Q: The target is the Pasteurellaceae UPF0250 protein HMPREF1052_1112: MATEQDFEKLKEVMEFPAKMTFKVAGINREGLAADLVAVVQQYLKGDYTPRETKSSKGTYNSVSIDIVAENFDQVETLYKELAKVDGVKLVI

The starting design is a 65-residue minibinder: SLAEYLQFFYIKEENGPVLVPPTREGYDRVMRYIEKNFGKDESDPFDRELRETKRRILEAWEALQ

Modelled complex:
């Protein structure tokens, strides 16, 4: 079970601004990457070029988005909001 | 930098997204989730990418400890 103490250690070692890549694995559907970029842009204005890697059978897509986070709250918010997008199974 | 490898994990469970902490136990839970829900085909670029990402995150976490 995740606790706030588990995340306090991470906060102590992260320095901002921080270059990060969000990697989102989900169902391969029309608009997945665009929906994920829209979430990122809602919290961090900018131009984003998502990188996509589809599974061989076409069932899944991995979408990677590079960002520069200004603080830990942005990181936490983006993980939560990206995970809510329809079709998402994993955010790392 | 080390920061680009220190990431949270969210996995989609039956009752919605679950935040998994960046701990060894959390890493193991995500590994099991990936093995259960995705393939293990070395010729599949999607499968390779997921395994590479997992390796990088674990290495970064161990370096932090």
């Amino acid at each position: 079970m995740a606790t706030e103490q588990d995340f306090e250690k991470l906060k102590e070692v992260m320095e901002f601004p921080a270059k990060m890549t969000f990697k989102v694995a989900g169902i391969n559907r029309e608009g997945l990457a665009a929906d994920l970029v829209a979430v990122v842009q809602q919290y961090l204005k900018g131009d984003y070029t998502p990188r996509e890697t589809k599974s061989s059978k076409g069932t899944y897509n991995s979408v990677s988005i590079d960002i520069v986070a200004e603080n830990f709250d942005q990181v936490e918010t983006l993980y939560k909001e990206l995970a809510k997008v329809d079709g998402v199974k994993l955010v790392i | 930098s080390l920061a680009e490898y220190l990431q949270f994990f969210y996995i989609k469970e039956e009752n919605g997204p679950v935040l998994v902490p960046p701990t060894r136990e959390g890493y193991d839970r995500v590994m099991r989730y990936i093995e259960k829900n995705f393939g293990k085909d070395e010729s599949d670029p999607f499968d390779r990418e997921l395994r590479e990402t997992k390796r990088r995150i674990l290495e970064a976490w161990e370096a932090l400890q």

How does it sit?

A: The structures are computed, not measured, as is every verdict on whether binding rises, falls or holds. The binder's first strand pairs with the target's backbone at K89 and V91. Nearby, binder F8 nestles among target F7, L10, F72, V75 and Y79. Two binder helices cover the target's sheet, with F38 and F46 meeting target Y60. Each variant is built on the best design so far, the parent.

Q: What do K12V and L19P do?

A: Binder strand residue K12 pairs with target K89, and L19, on the second strand, touches target F7. The variant is predicted to bind better and becomes the parent. V12 keeps the pairing and adds target V88, while P19 has no steady partner. Valine's preference for strands may help, though neither replacement is tested alone.

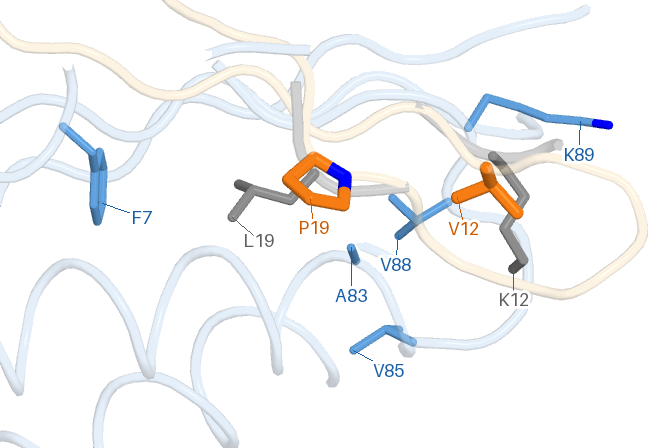
K12V and L19P near target F7, V88 and K89, with old side chains gray, new ones orange and target residues blue. Each close-up shows one of several predicted models, with close polar atoms joined by dashes; the text goes by what most predictions agree on, which may be fewer bonds.

Q: What about F38N with F46R?

A: Binder F38 lies against target A25, Y60, K89 and L90, and F46 against A25 and S62. Predicted affinity decreases sharply, and no reliable pose emerges. Polar side chains probably cannot replace the cover these rings give the sheet.

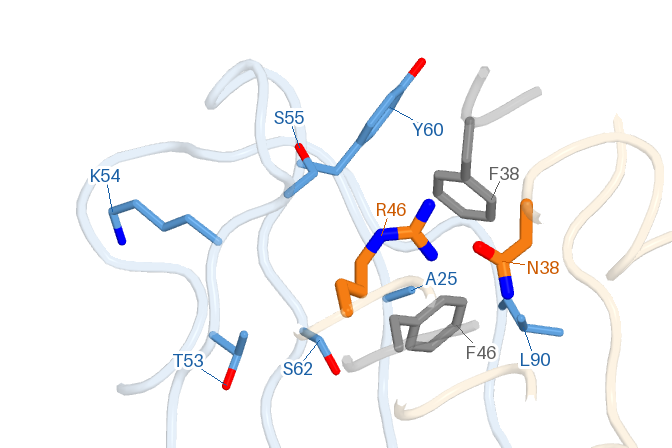
F38N and F46R overlaid on the parent's pose, near target A25, Y60 and S62.

Q: And Q7R with N15D?

A: Both sit in binder loops, Q7 grazing target Y79 and I92, and N15 making no lasting contact. Predicted binding is essentially unchanged. R7 hydrogen-bonds to the target's T21 backbone and touches Y79, but losing contacts with target V13 and M14 may offset that.

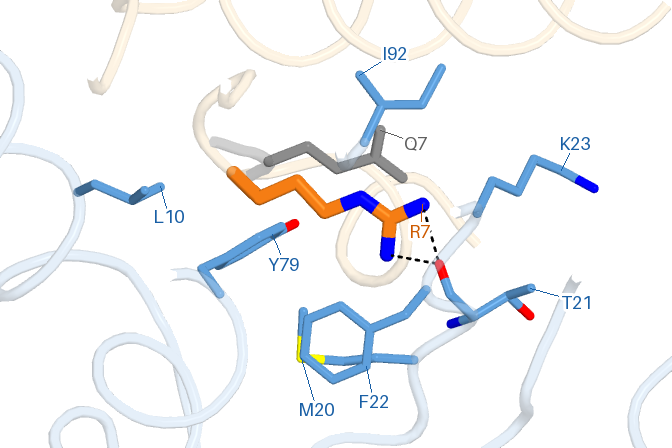
Q7R beside target T21, Y79 and I92.

Q: How do A3W and F46Q fare?

A: Binder loop residue A3 brushes target M14 and A18, while F46 rests on A25 and S62. The variant comes out behind in the prediction. Its placement is uncertain, so either the lost ring or the bulky tryptophan could be responsible.

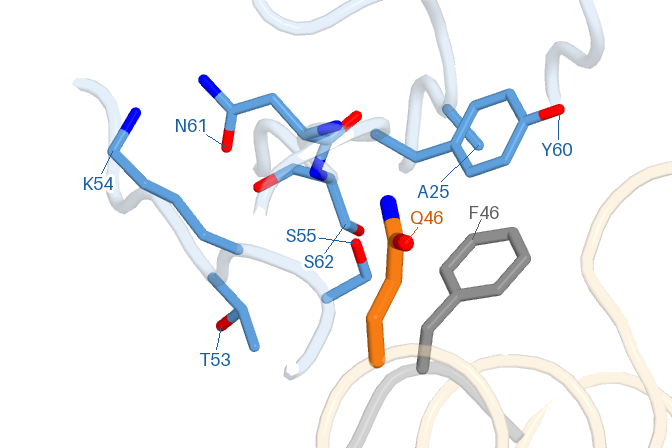
F46Q near target A25, Y60 and S62.

Q: What happens with F8V and F46A?

A: In the parent, F8 reaches from its loop to target F7, F72 and Y79, and F46 covers A25 and S62. The pair is predicted to diminish binding. V8 packs only against target F7, with a backbone hydrogen bond to Y79, and A46 shifts to target T53, S55 and Y60. Smaller side chains likely bury less hydrophobic surface.

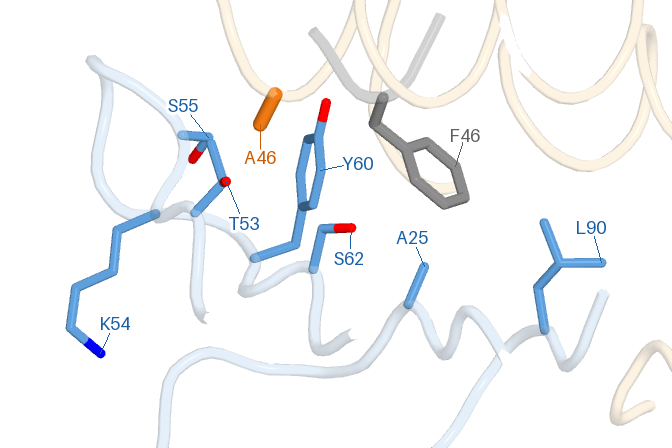
F46A near target A25, T53, S55 and Y60.

Q: And F38E with S43N?

A: Binder F38 contacts target A25, Y60, K89 and L90, whereas loop residue S43 has no regular partner. Predicted affinity decreases, without a dependable pose. A charged glutamate probably suits this largely nonpolar patch poorly, even with a lysine nearby.

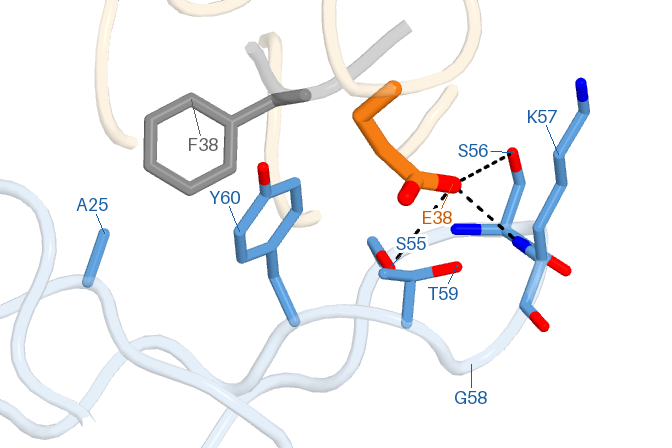
F38E near target A25 and Y60.

Q: What comes of Y10N and E49D?

A: Binder Y10 pairs with the target's V91 backbone and leans on Y79, K80 and A83. E49, in the binder's second helix, touches target K23. The prediction is about level with the parent. N10 keeps the pairing and hydrogen-bonds to the target's Y79 backbone, while D49 forms a salt bridge with K23 and a hydrogen bond to S62. These polar links may balance packing lost elsewhere.

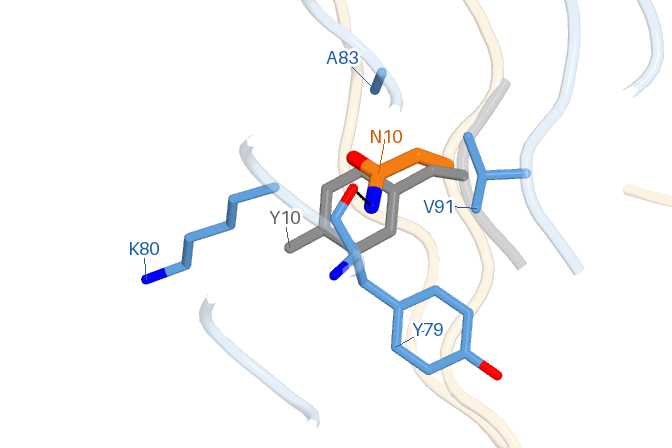
Y10N among target Y79, K80, A83 and V91.

Q: What about P22D with L50P?

A: Binder loop residue P22 skims target L10, and L50, in the second helix, skims L90 and I92. The variant is predicted to bind far worse and cannot be placed reliably. Proline lacks the backbone hydrogen a helix needs, so P50 may disrupt the fold, though D22 could also contribute.

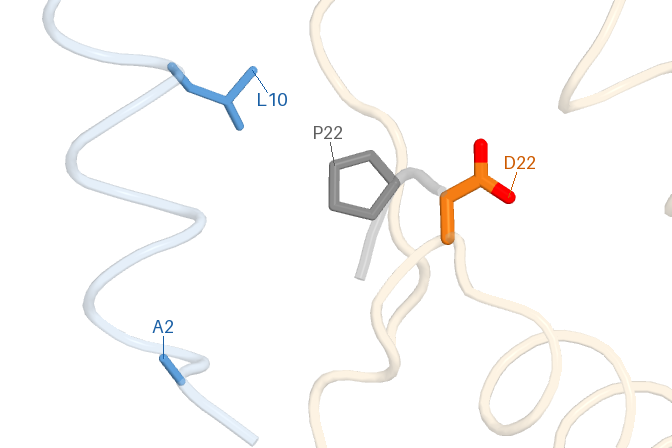
P22D near target A2 and L10.

Q: And Q7K with Y10E?

A: Binder Q7 only grazes target Y79 and I92, while Y10 meets Y79, K80 and A83 and pairs with V91. This variant comes out ahead in the prediction and is the new parent. K7 hydrogen-bonds to the target's T21 backbone and lies along Y79 and I92. E10 retains the pairing, and binder F8 gains target E76. Firmer loop anchoring may help, as may a negative charge near target K80.

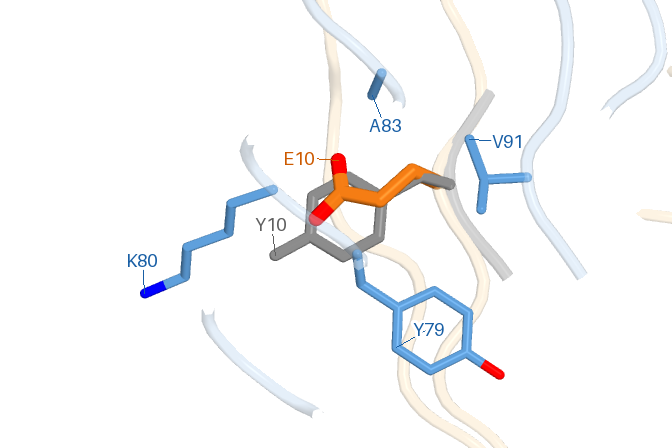
Y10E among target Y79, K80, A83 and V91.

Q: What do T53A and L64A do?

A: In the binder's second helix, T53 contacts target K23 and I92, and L64 contacts target V13. Predicted affinity decreases. A53 keeps only target K23 and A64 loses its partner, suggesting that alanine is too short to maintain this helix's packing.

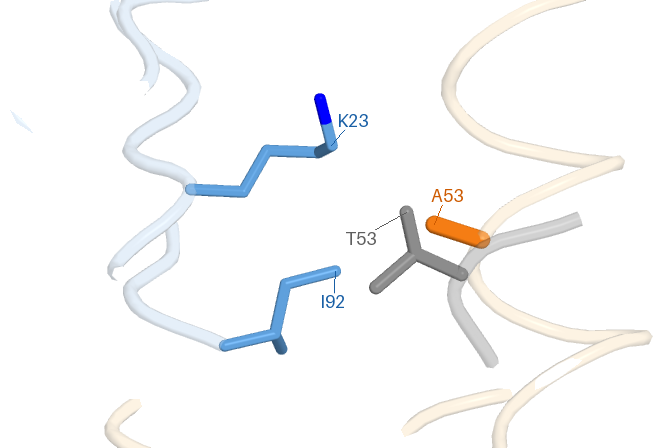
Binder T53A beside target K23 and I92.

Q: How about F8W with P22E?

A: Binder F8 fits among target F7, L10, F72, E76 and Y79, and P22 rests on L10. The variant falls far behind in the prediction, with no trustworthy pose. Tryptophan may overfill the pocket, or an acid may be unwelcome beside target L10, which would also fit the P22D result.

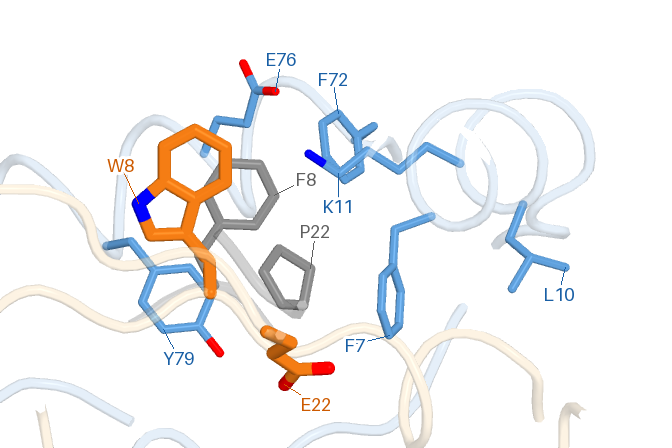
F8W and P22E near target F7, L10, F72 and Y79.

Q: And E14P with Y33F?

A: Binder loop residue E14 has no stable contact. Y33, in the first helix, lies against target K89 and hydrogen-bonds to its backbone. The variant is predicted to bind worse. F33 touches target K89 and L90 but lacks the hydroxyl for that bond, a possible cost that cannot be separated from the effect of P14, which stays off the interface.

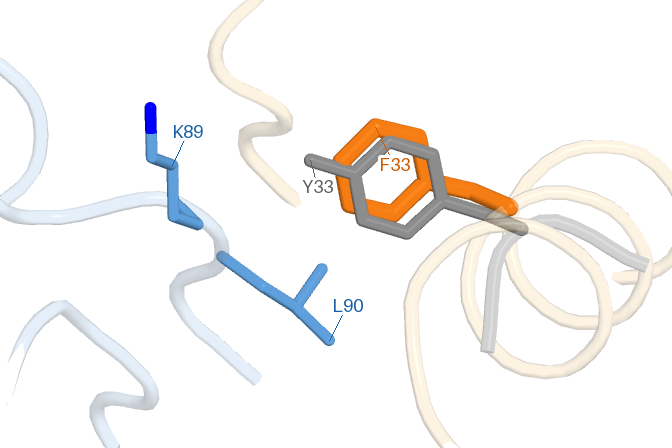
Y33F beside target K89 and L90.

Q: What follows from E10F and V12P?

A: These binder strand residues pair with target V91 and K89, with E10 also touching Y79 and A83, and V12 touching V88. Predicted affinity decreases steeply. F10 keeps its pairing and target Y79, but P12 loses its backbone bond to K89. Proline cannot donate such a bond, so broken strand pairing is the likely cause.

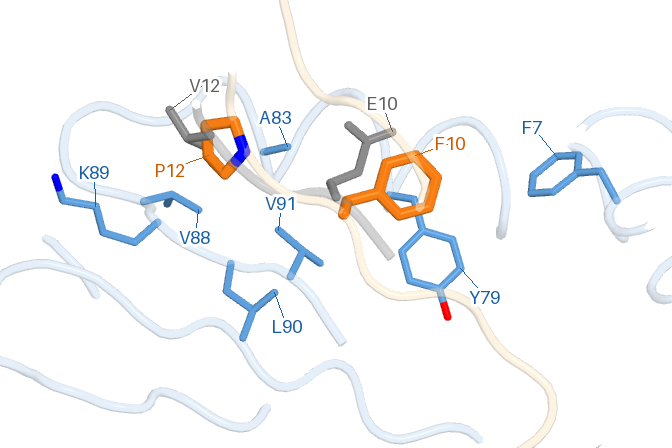
E10F and V12P along target Y79, K89 and V91.

Q: What about K7R with E10Y?

A: Binder K7 contacts target T21, Y79 and I92, and E10 contacts Y79, A83 and V91. Together the replacements are predicted to diminish binding. R7 loses target I92, Y10 settles against Y79 and K80, and binder E49 loses hydrogen bonds to target T53 and S62. Lysine and glutamate seem the better-fitting combination here.

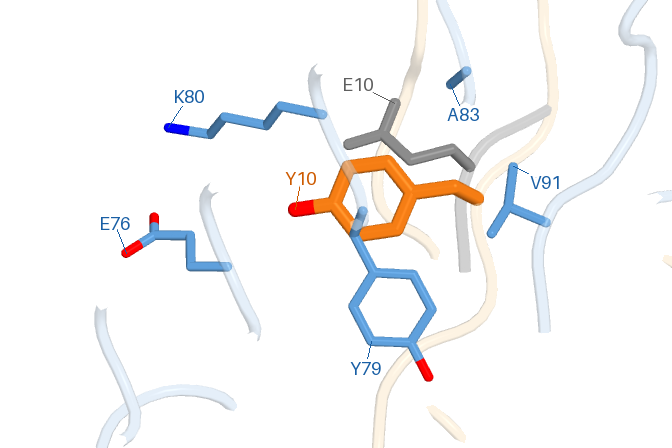
E10Y near target Y79, K80 and V91.

Q: And E14P with K54A?

A: Neither binder E14 nor K54, in the second helix, touches the target consistently. Predicted affinity increases greatly, making this the parent. P14 still has no partner and A54 just brushes target I92, while other binder residues gain target M20, A83 and G26 and shed some contacts. That hardly explains the size of the gain. Proline may stiffen the loop and alanine favor the helix, but E14P came out behind alongside Y33F, so it guarantees nothing.

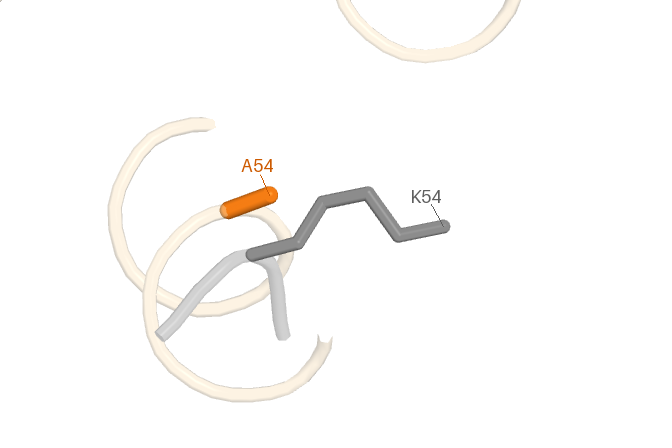
Binder K54A, with no target residue close enough to draw.

Q: How do V20I and I34Y fare?

A: Binder V20, on the second strand, lightly touches target F7, and I34, in the first helix, rests on L90. Predicted affinity holds about steady. I20 remains marginal and Y34 only grazes target L90, but binder F38 picks up that contact, perhaps compensating.

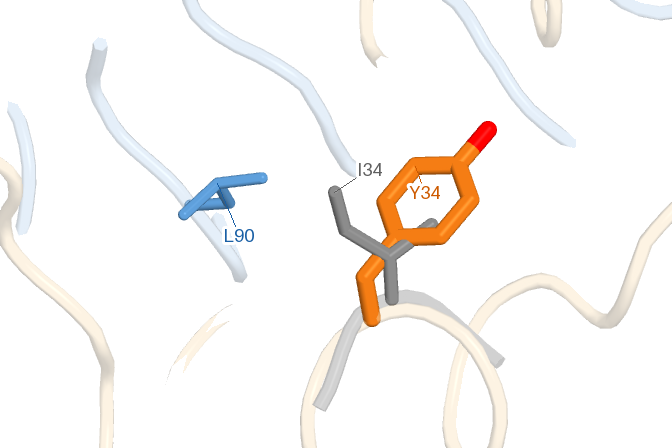
I34Y beside target L90.

Q: What happens with K7F and V30W?

A: Binder K7 lies against target M20 and hydrogen-bonds to the T21 backbone. V30, in the first helix, touches target L90. The variant is predicted to bind much worse. The new phenylalanine finds no steady partner, and although W30 reaches target L90 and I92, binder P19 and P21 lose target F7. Losing the loop's polar anchor may be to blame, or tryptophan's bulk may shift the binder.

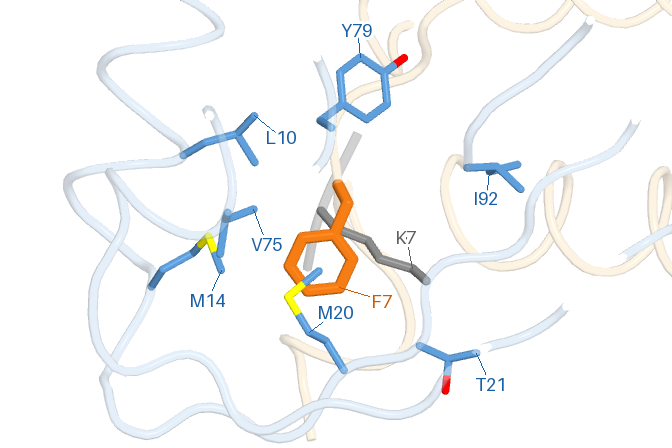
K7F near target M20, T21 and Y79.

Q: And L6Y with V12T?

A: Binder loop residue L6 skims target L10 and M14, while V12 touches A83 and pairs with K89. The prediction shows little change. Y6 reaches target V13, and T12 keeps the pairing while hydrogen-bonding to the target backbone at A83, V88 and K89. Those bonds may merely repay the cost of taking a hydroxyl out of water.

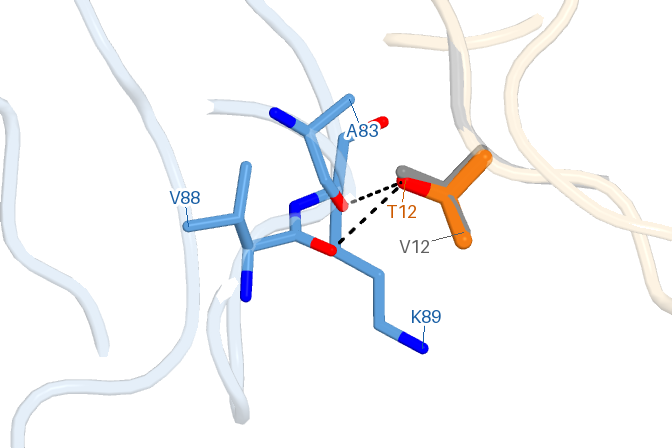
V12T beside target A83, V88 and K89.

Q: What about V12I with Y33F?

A: Binder V12 contacts target A83 and K89, and Y33 hydrogen-bonds to the K89 backbone. Predicted binding stays about the same. I12 preserves the pairing and adds target V88, while F33 touches K89 without the bond. Either the hydroxyl matters little in this parent or the extra packing makes up for it.

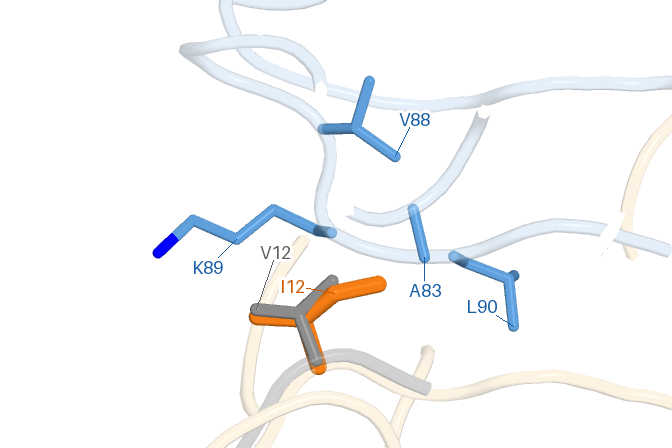
V12I near target A83, V88 and K89.

Q: Which design is best overall?

A: The one carrying Q7K, Y10E, K12V, E14P, L19P and K54A, predicted to bind far better than the start, with a confidently modelled interface: SLAEYLKFFEIVEPNGPVPVPPTREGYDRVMRYIEKNFGKDESDPFDRELRETARRILEAWEALQ

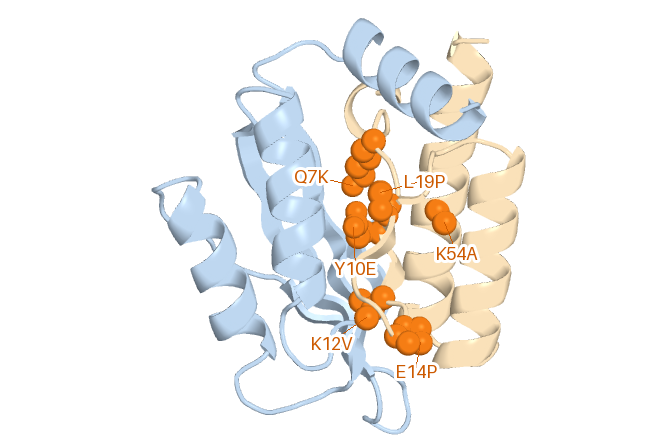
The final complex, with the target pale blue, the binder pale orange and side chains that differ from the start as orange spheres.

Q: So what does this target want from a binder?

A: The predictions favor a strand whose positions 10 and 12 pair with target V91 and K89. Position 12 accepts the beta-branched valine, threonine or isoleucine. Glutamate at 10 does well together with lysine at 7, which reaches the target's T21 backbone. They also favor phenylalanine at binder 8, between the target's helices, and at 38 and 46, over its sheet around A25 and Y60. Along the binder's second helix, they support an acid at 49 facing target K23, with T53 and L64 retained to reach target I92 and V13. Binder P14 and A54 are favored together despite making almost no contact.

The predictions argue against proline at binder 12 or 50, small or polar substitutes for those phenylalanines, acids at 22, and bulky rings such as phenylalanine at 7 or tryptophan at 8 or 30. Because the replacements come in pairs, each single-position preference remains an inference.